Questions about a minibinder for a DUF6817 protein

A phenylalanine ring stands out from a helix of our target, the DUF6817 domain-containing protein from Luteibacter anthropi. What should a binder offer this ring and its surroundings? We start with a helical minibinder of 69 residues. All structures and binding outcomes here come from computation, not measurement.

Target sequence: MTTIEAHAERETLLGRLFVLGAQAQAHGSRTLDAHLAGTYDILLRWGAAPSTCVAGMFHSVYGTNAFRHRCLSGDERGTLEGFIGTDAERLVYLFSVSDRPAALIQALSYDGDAPTLVHRVTGEAIAVTRDELHELLAIECANLLEQRATAGFLEKIVGLSDEQRIALVGRAAARDLVSHVRPEAP

Starting binder: SELTPEEKVATDRRERRAILLAFRGTSNADTLKVLERMLRNPKISPILRPLAEEFYRKYLPRYEREKRQ

This is the structural model for those sequences.
Amino acid sequence: MTTIEAHAERETLLGRLFVLGAQAQAHGSRTLDAHLAGTYDILLRWGAAPSTCVAGMFHSVYGTNAFRHRCLSGDERGTLEGFIGTDAERLVYLFSVSDRPAALIQALSYDGDAPTLVHRVTGEAIAVTRDELHELLAIECANLLEQRATAGFLEKIVGLSDEQRIALVGRAAARDLVSHVRPEAP
Amino acid sequence: SELTPEEKVATDRRERRAILLAFRGTSNADTLKVLERMLRNPKISPILRPLAEEFYRKYLPRYEREKRQ
């Protein structure tokens, strides 16, 4: 993808985010769309799959365990699927309904071939793949990094061995997290 | 809380650009679904409402022609 194509895709996604109402919603000292666009930018810098980057742009439109506002209800998944496609929408849905980051780490610790995420509201066990869990973890790390929420979970990720960190989030993300989360930089 | 004239112009440009971009590559059926949702929203921006109405008038006849197959 060229730089011009990437910019055009980003602007289209922002337009879609806007018509869903994200720009009017406060998020700390910024708007929600500014945070969501920043998360997309971090994931793109990490070389995440296209659907993962798009899911980052829309990661809280259904609300999350940490952010209650909803641009769309759970009954409106077809609307988001029409805008971002099935693969990205599924990641946004899973991100919204999981008790992250704890649920993601717990699911990745399961050593069988059928990991699940428990829906934080209904208790339903949702079948997922290990690839999906890694993608959701990358989105969560990008989400926290964008907000400069570097204490807690991101400190734990940076404290892992290089091999462990790379296995969880990939080489580019692992390197980026170390450079931004360390307590002091020269 | 009250926008300056410059901020109002910038907001108008952003909203117009956003709606023009949002529906590129979106099917007529999905476009109409989003537009209907926007028009049902009582809190929709007064700038955005007439644009959504204009787009709805444009896309509704195209969708109805597609259904007449």

That ring is target Phe18, and binder Glu15, Ala18 and Leu48 rest against it. The binder's first helix and following loop also meet target Glu11, Thr12, Gly15, Arg16, Val19 and Phe83, while its second helix reaches target Glu76 and Thr79. Each variant puts substitutions into the running best, initially this starting binder.

1. So if I introduce p.Ala18Val, p.Ala22Asp and p.Phe23Trp, does binding go down? Prediction: yes, it drops sharply. These first-helix positions originally meet target Phe18, the Gly15/Arg16/Val19 patch and Phe83, respectively. The variant has no reliable placement on the target. Crowding or a buried charge could be responsible, but we cannot separate the substitutions, and none is kept.

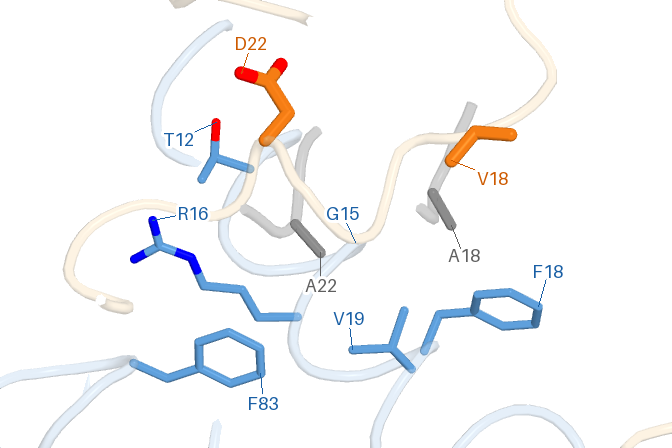
Substitutions p.Ala22Asp and p.Ala18Val are overlaid on the earlier pose, with old side chains gray, new ones orange, and target residues, including Gly15, Arg16 and Phe18, blue. The close-ups each come from a single predicted structure, whose polar contacts are dashed; only those that persist from model to model count as bonds in the text.

2. After p.Glu15Ala, p.Phe23Tyr and p.Val34Ile, how well does this binder bind? Prediction: probably far less well than before. Binder Glu15 starts against target Phe18, and binder Phe23 and Val34 against target Phe83. No trustworthy complex emerges, so trouble from the added hydroxyl or bulk near that second ring is only a guess. We keep the start.

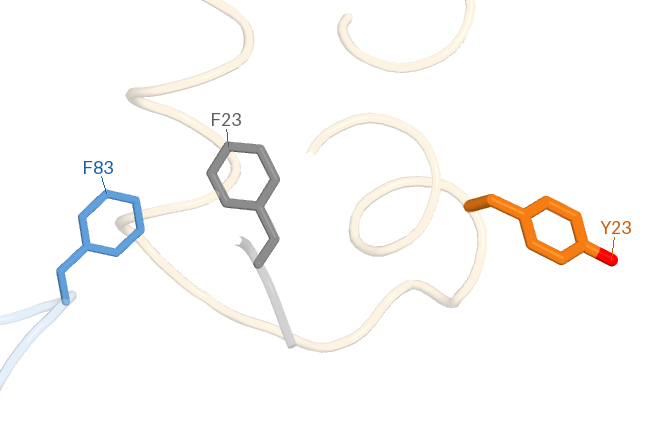
The earlier pose carries an overlay of p.Phe23Tyr beside target Phe83.

3. Briefly: p.Ala22Ile, p.Arg24His and p.Lys33Arg, and binding? Prediction: they impair it greatly. In the running best, binder Ala22 nestles against the target helix, Arg24 hydrogen-bonds to target Thr12, and Lys33 leans on target Thr79. The variant's contacts are uncertain. Branched isoleucine may not fit alanine's space, though either companion substitution could matter too.

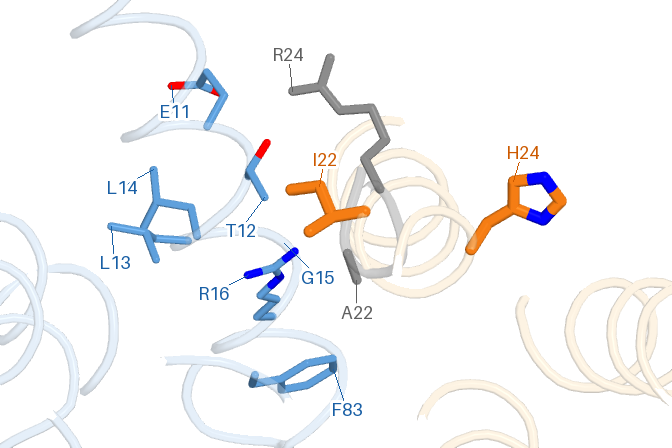
Here p.Ala22Ile and p.Arg24His are laid onto the earlier pose near target Thr12, Gly15 and Arg16.

4. So if I introduce p.Arg24Glu alone, does binding go down? Prediction: yes, steeply. The binder's loop arginine hydrogen-bonds to target Thr12 and has a backbone hydrogen bond to target Arg16. With glutamate, no convincing bound arrangement remains. The loop plausibly depends on a long hydrogen-bond donor, so arginine stays.

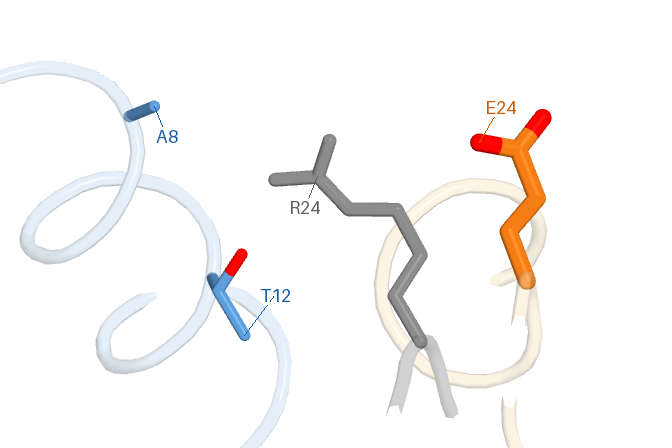
Target Ala8 and Thr12 appear with p.Arg24Glu superimposed on the earlier pose.

5. After p.Glu15Trp, p.Arg17Tyr and p.Ala18Thr, how well does it bind? Prediction: probably less well. Tryptophan and threonine keep contact with target Phe18 and add target Gln23 and Gly15, respectively. But tyrosine forfeits arginine's salt bridge to target Glu11 and finds no steady partner. Binder Asp30 and Leu48 also leave target Gly82 and Phe18. The losses may outweigh the gains, and we discard the set.

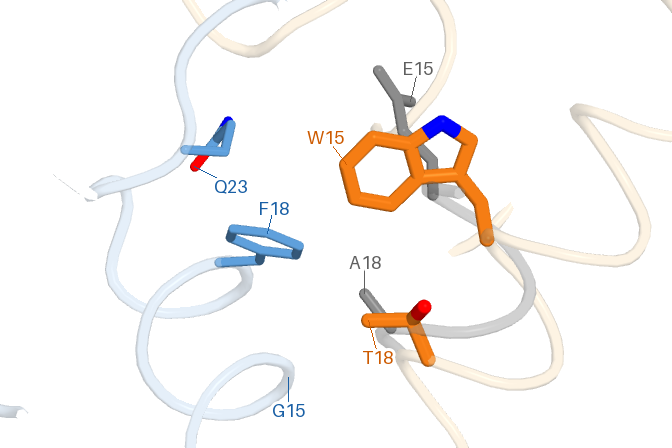
Substitutions p.Ala18Thr and p.Glu15Trp are shown with target Gly15, Phe18 and Gln23.

6. Briefly: p.Glu15Arg and binding? Prediction: it impairs it. Arginine lies against target Phe18 as glutamate does. Elsewhere, the binder gains packing on target Phe18 and Val19, while its Thr26 and Asp30 let go of target Phe83 and Gly82. The charge reversal may be unfavorable, but these contacts give no clear explanation. Glutamate stays.

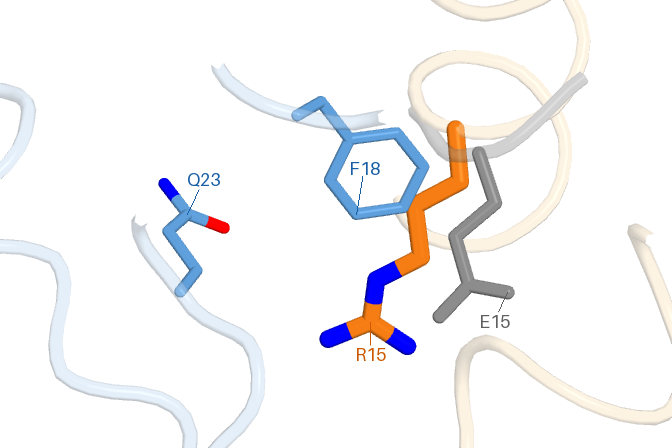
Target Phe18 and Gln23 are drawn beside p.Glu15Arg.

7. If I introduce p.Arg14Ala, p.Glu15Gln and p.Leu21Glu, does binding go down? Prediction: yes, a great deal. Binder Arg14 has no lasting target contact, Glu15 meets target Phe18, and Leu21 lies against target Glu11. The variant cannot be placed with confidence. Repulsion between the new glutamate and target Glu11 is a reasonable suspect, though untested alone.

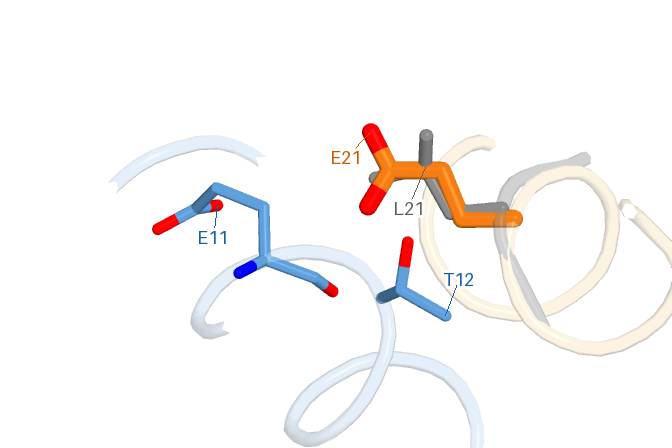
An overlay on the earlier pose shows p.Leu21Glu near target Glu11 and Thr12.

8. After p.Leu21Met, how well does this binder bind? Prediction: probably about as well as before. Flexible, nonpolar methionine preserves leucine's packing on target Glu11 and extends to target Thr12. Binder Arg17 gains packing against target Glu11, while binder Asp30 loses target Gly82. It looks like an even trade, and the start remains the running best.

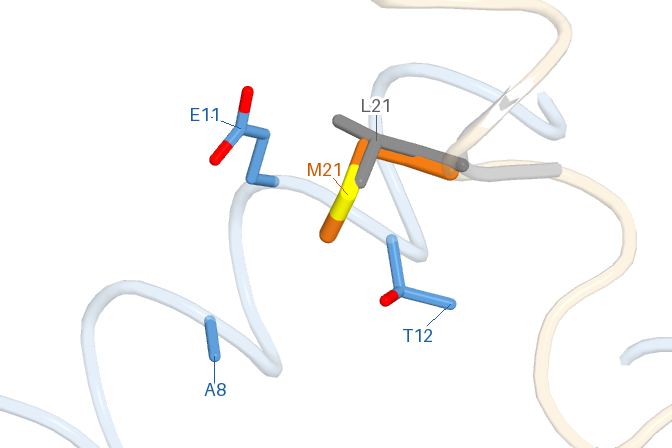
Substitution p.Leu21Met appears with target Ala8, Glu11 and Thr12.

9. In short: p.Asp12Glu, p.Glu15Tyr and p.Pro50Gly, and binding? Prediction: they impair it severely. Of the original binder residues, only Glu15 steadily touches the target, at Phe18, and the variant yields no dependable pose. Tyrosine might fit poorly, or glycine might loosen the binder's third helix; the contacts cannot tell us.

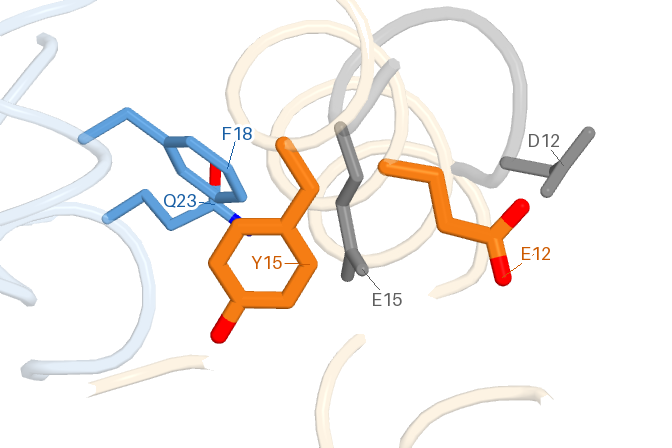
Here p.Glu15Tyr and p.Asp12Glu are superimposed on the earlier pose, with target Phe18 and Gln23.

10. So if I introduce p.Ala22Gly, does binding go down? Prediction: no, it goes up, and by a lot. Glycine gives up alanine's packing on target Gly15, Arg16 and Val19 but keeps the backbone hydrogen bond to Arg16. Binder Ile19 now reaches target Phe18, and binder Phe23 reaches target Val19, although binder Thr26 loses its hydrogen bond to target Arg16 and binder Asp30 eases off target Gly82. Removing a methyl group perhaps lets the helices settle closer together. This becomes the running best.

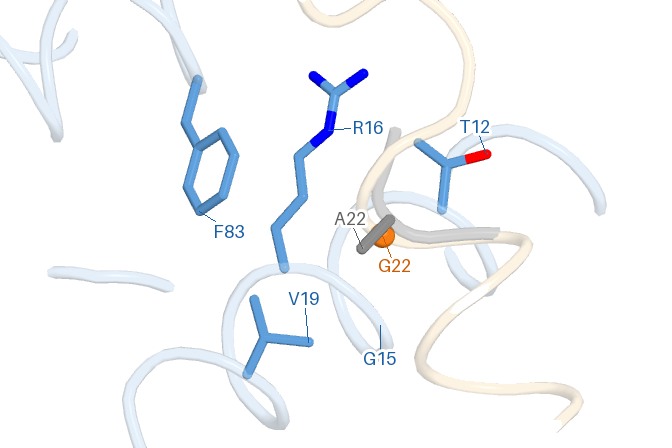
Substitution p.Ala22Gly is shown with target Gly15, Arg16 and Val19.

11. After p.Arg24Ser, how well does it bind? Prediction: probably much less well. The backbone hydrogen bond to target Arg16 survives, but the bond to target Thr12 disappears. Serine is presumably too short to stand in for arginine, which fits the earlier glutamate result. We keep arginine.

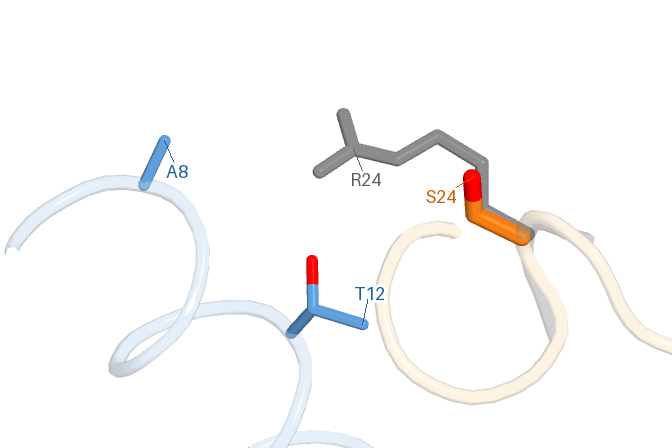
Target Ala8 and Thr12 are drawn with p.Arg24Ser.

12. Briefly: p.Ile19Ala, p.Asp30Asn and p.Lys33Ala, and binding? Prediction: they impair it heavily. Where binder Ile19 presses on target Phe18, alanine only grazes that ring and target Val19. Asparagine firms up a faint contact with target Gly82, while binder position 33 loses its light touch on target Thr79. The binder shifts, and its Val34 leaves target Val19. Lost hydrophobic packing is a likely contributor, and nothing carries forward.

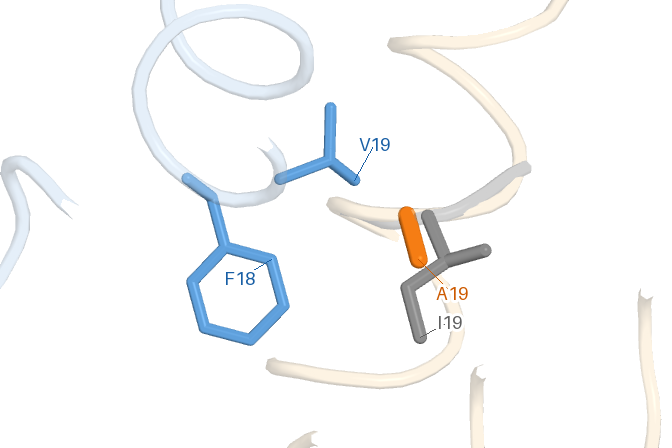
Substitution p.Ile19Ala appears beside target Phe18 and Val19.

13. If I introduce p.Leu21Ile, p.Gly22Asp and p.Arg37Val, does binding go down? Prediction: yes, it falls a long way. Binder Arg37 forms a salt bridge with target Glu76, hydrogen-bonds to the backbone of target Cys71 and rests on target Leu72. Valine cannot supply those polar bonds, aspartate may crowd target Arg16, and isoleucine changes the shape facing target Glu11. Without a credible pose we cannot apportion blame, and the set is dropped.

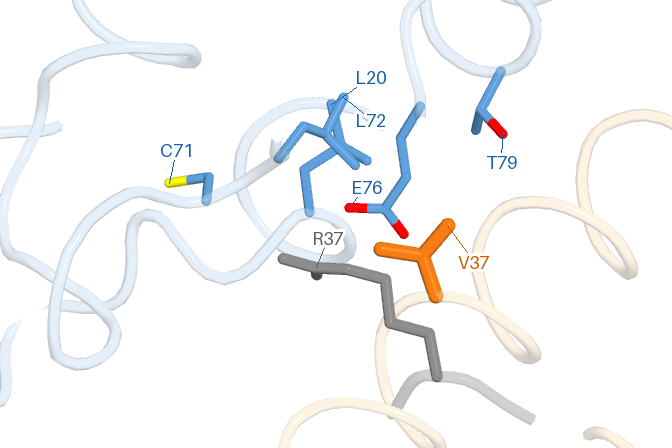
Laid onto the earlier pose, p.Arg37Val is shown with target Cys71, Leu72 and Glu76.

14. After p.Val34Ile, how well does this binder bind? Prediction: probably less well than before. On the binder's second helix, isoleucine retains valine's contacts with target Val19 and Phe83 and adds target Thr79. That does not explain the decline, though the extra bulk may strain a snug fit. Valine stays.

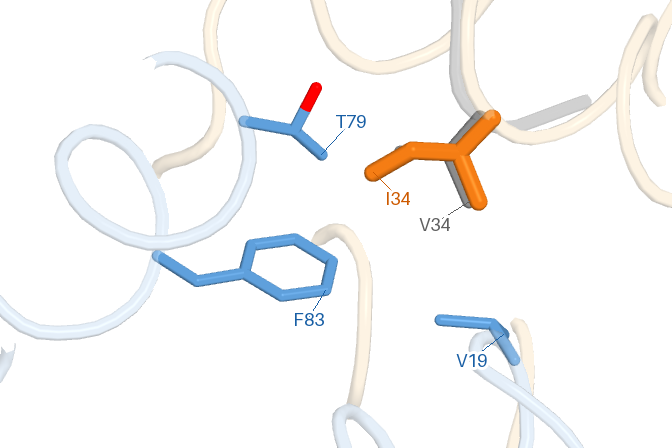
Target Val19, Thr79 and Phe83 are shown with p.Val34Ile.

15. Briefly: p.Asp12Glu, p.Ala18Leu and p.Ile19Met, and binding? Prediction: they improve it. Binder positions 18 and 19 both keep target Phe18, with leucine adding target Leu14 and Gly15 and methionine adding target Val19. Binder position 12 still has no steady partner, and binder Arg37 gains a hydrogen bond to the backbone of target Leu20. Broader nonpolar coverage probably helps, but no substitution earns the credit alone. All three carry forward.

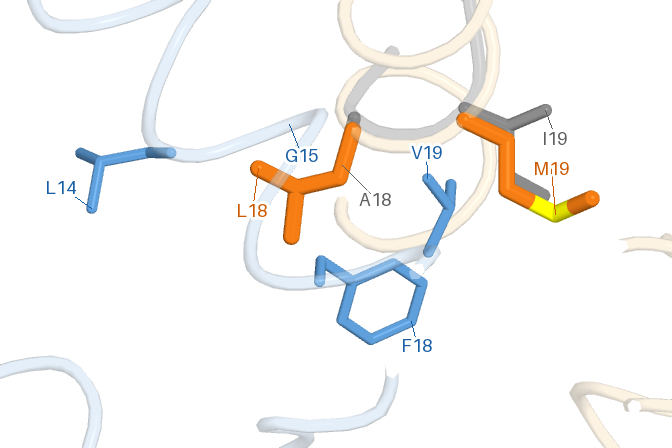
Substitutions p.Ala18Leu and p.Ile19Met appear with target Leu14, Gly15, Phe18 and Val19.

The best design overall combines p.Asp12Glu, p.Ala18Leu, p.Ile19Met and p.Ala22Gly. It has a confidently modelled interface and is predicted to bind far better than the start.

Final binder: SELTPEEKVATERRERRLMLLGFRGTSNADTLKVLERMLRNPKISPILRPLAEEFYRKYLPRYEREKRQ

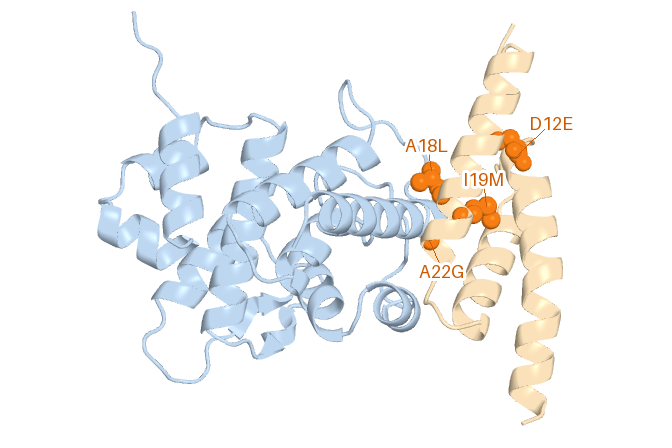
The whole final complex shows the target in pale blue and the binder in pale orange, with side chains that differ from the start as orange spheres.

So what does this target want? Most clearly, the predictions favor glycine at binder position 22, against the target helix, and arginine at 24, reaching target Thr12. They also favor nonpolar cover over target Phe18, Val19 and Phe83, supplied by binder Leu18 and Met19, which arrive together, alongside Phe23, Val34, Met38 and Leu48. Binder position 21 accepts leucine or methionine. The favored design retains its Glu15 beside target Phe18, Lys33 bonding to target Thr79 and Arg37 pairing with target Glu76, although the lysine and arginine are never varied alone.

The predictions argue against arginine at binder position 15, glutamate or serine at 24, and isoleucine at 34. Less certainly, because the substitutions come in groups, they discourage a bulky or charged residue at 22, an acid at 21 and a trimmed side chain at 19.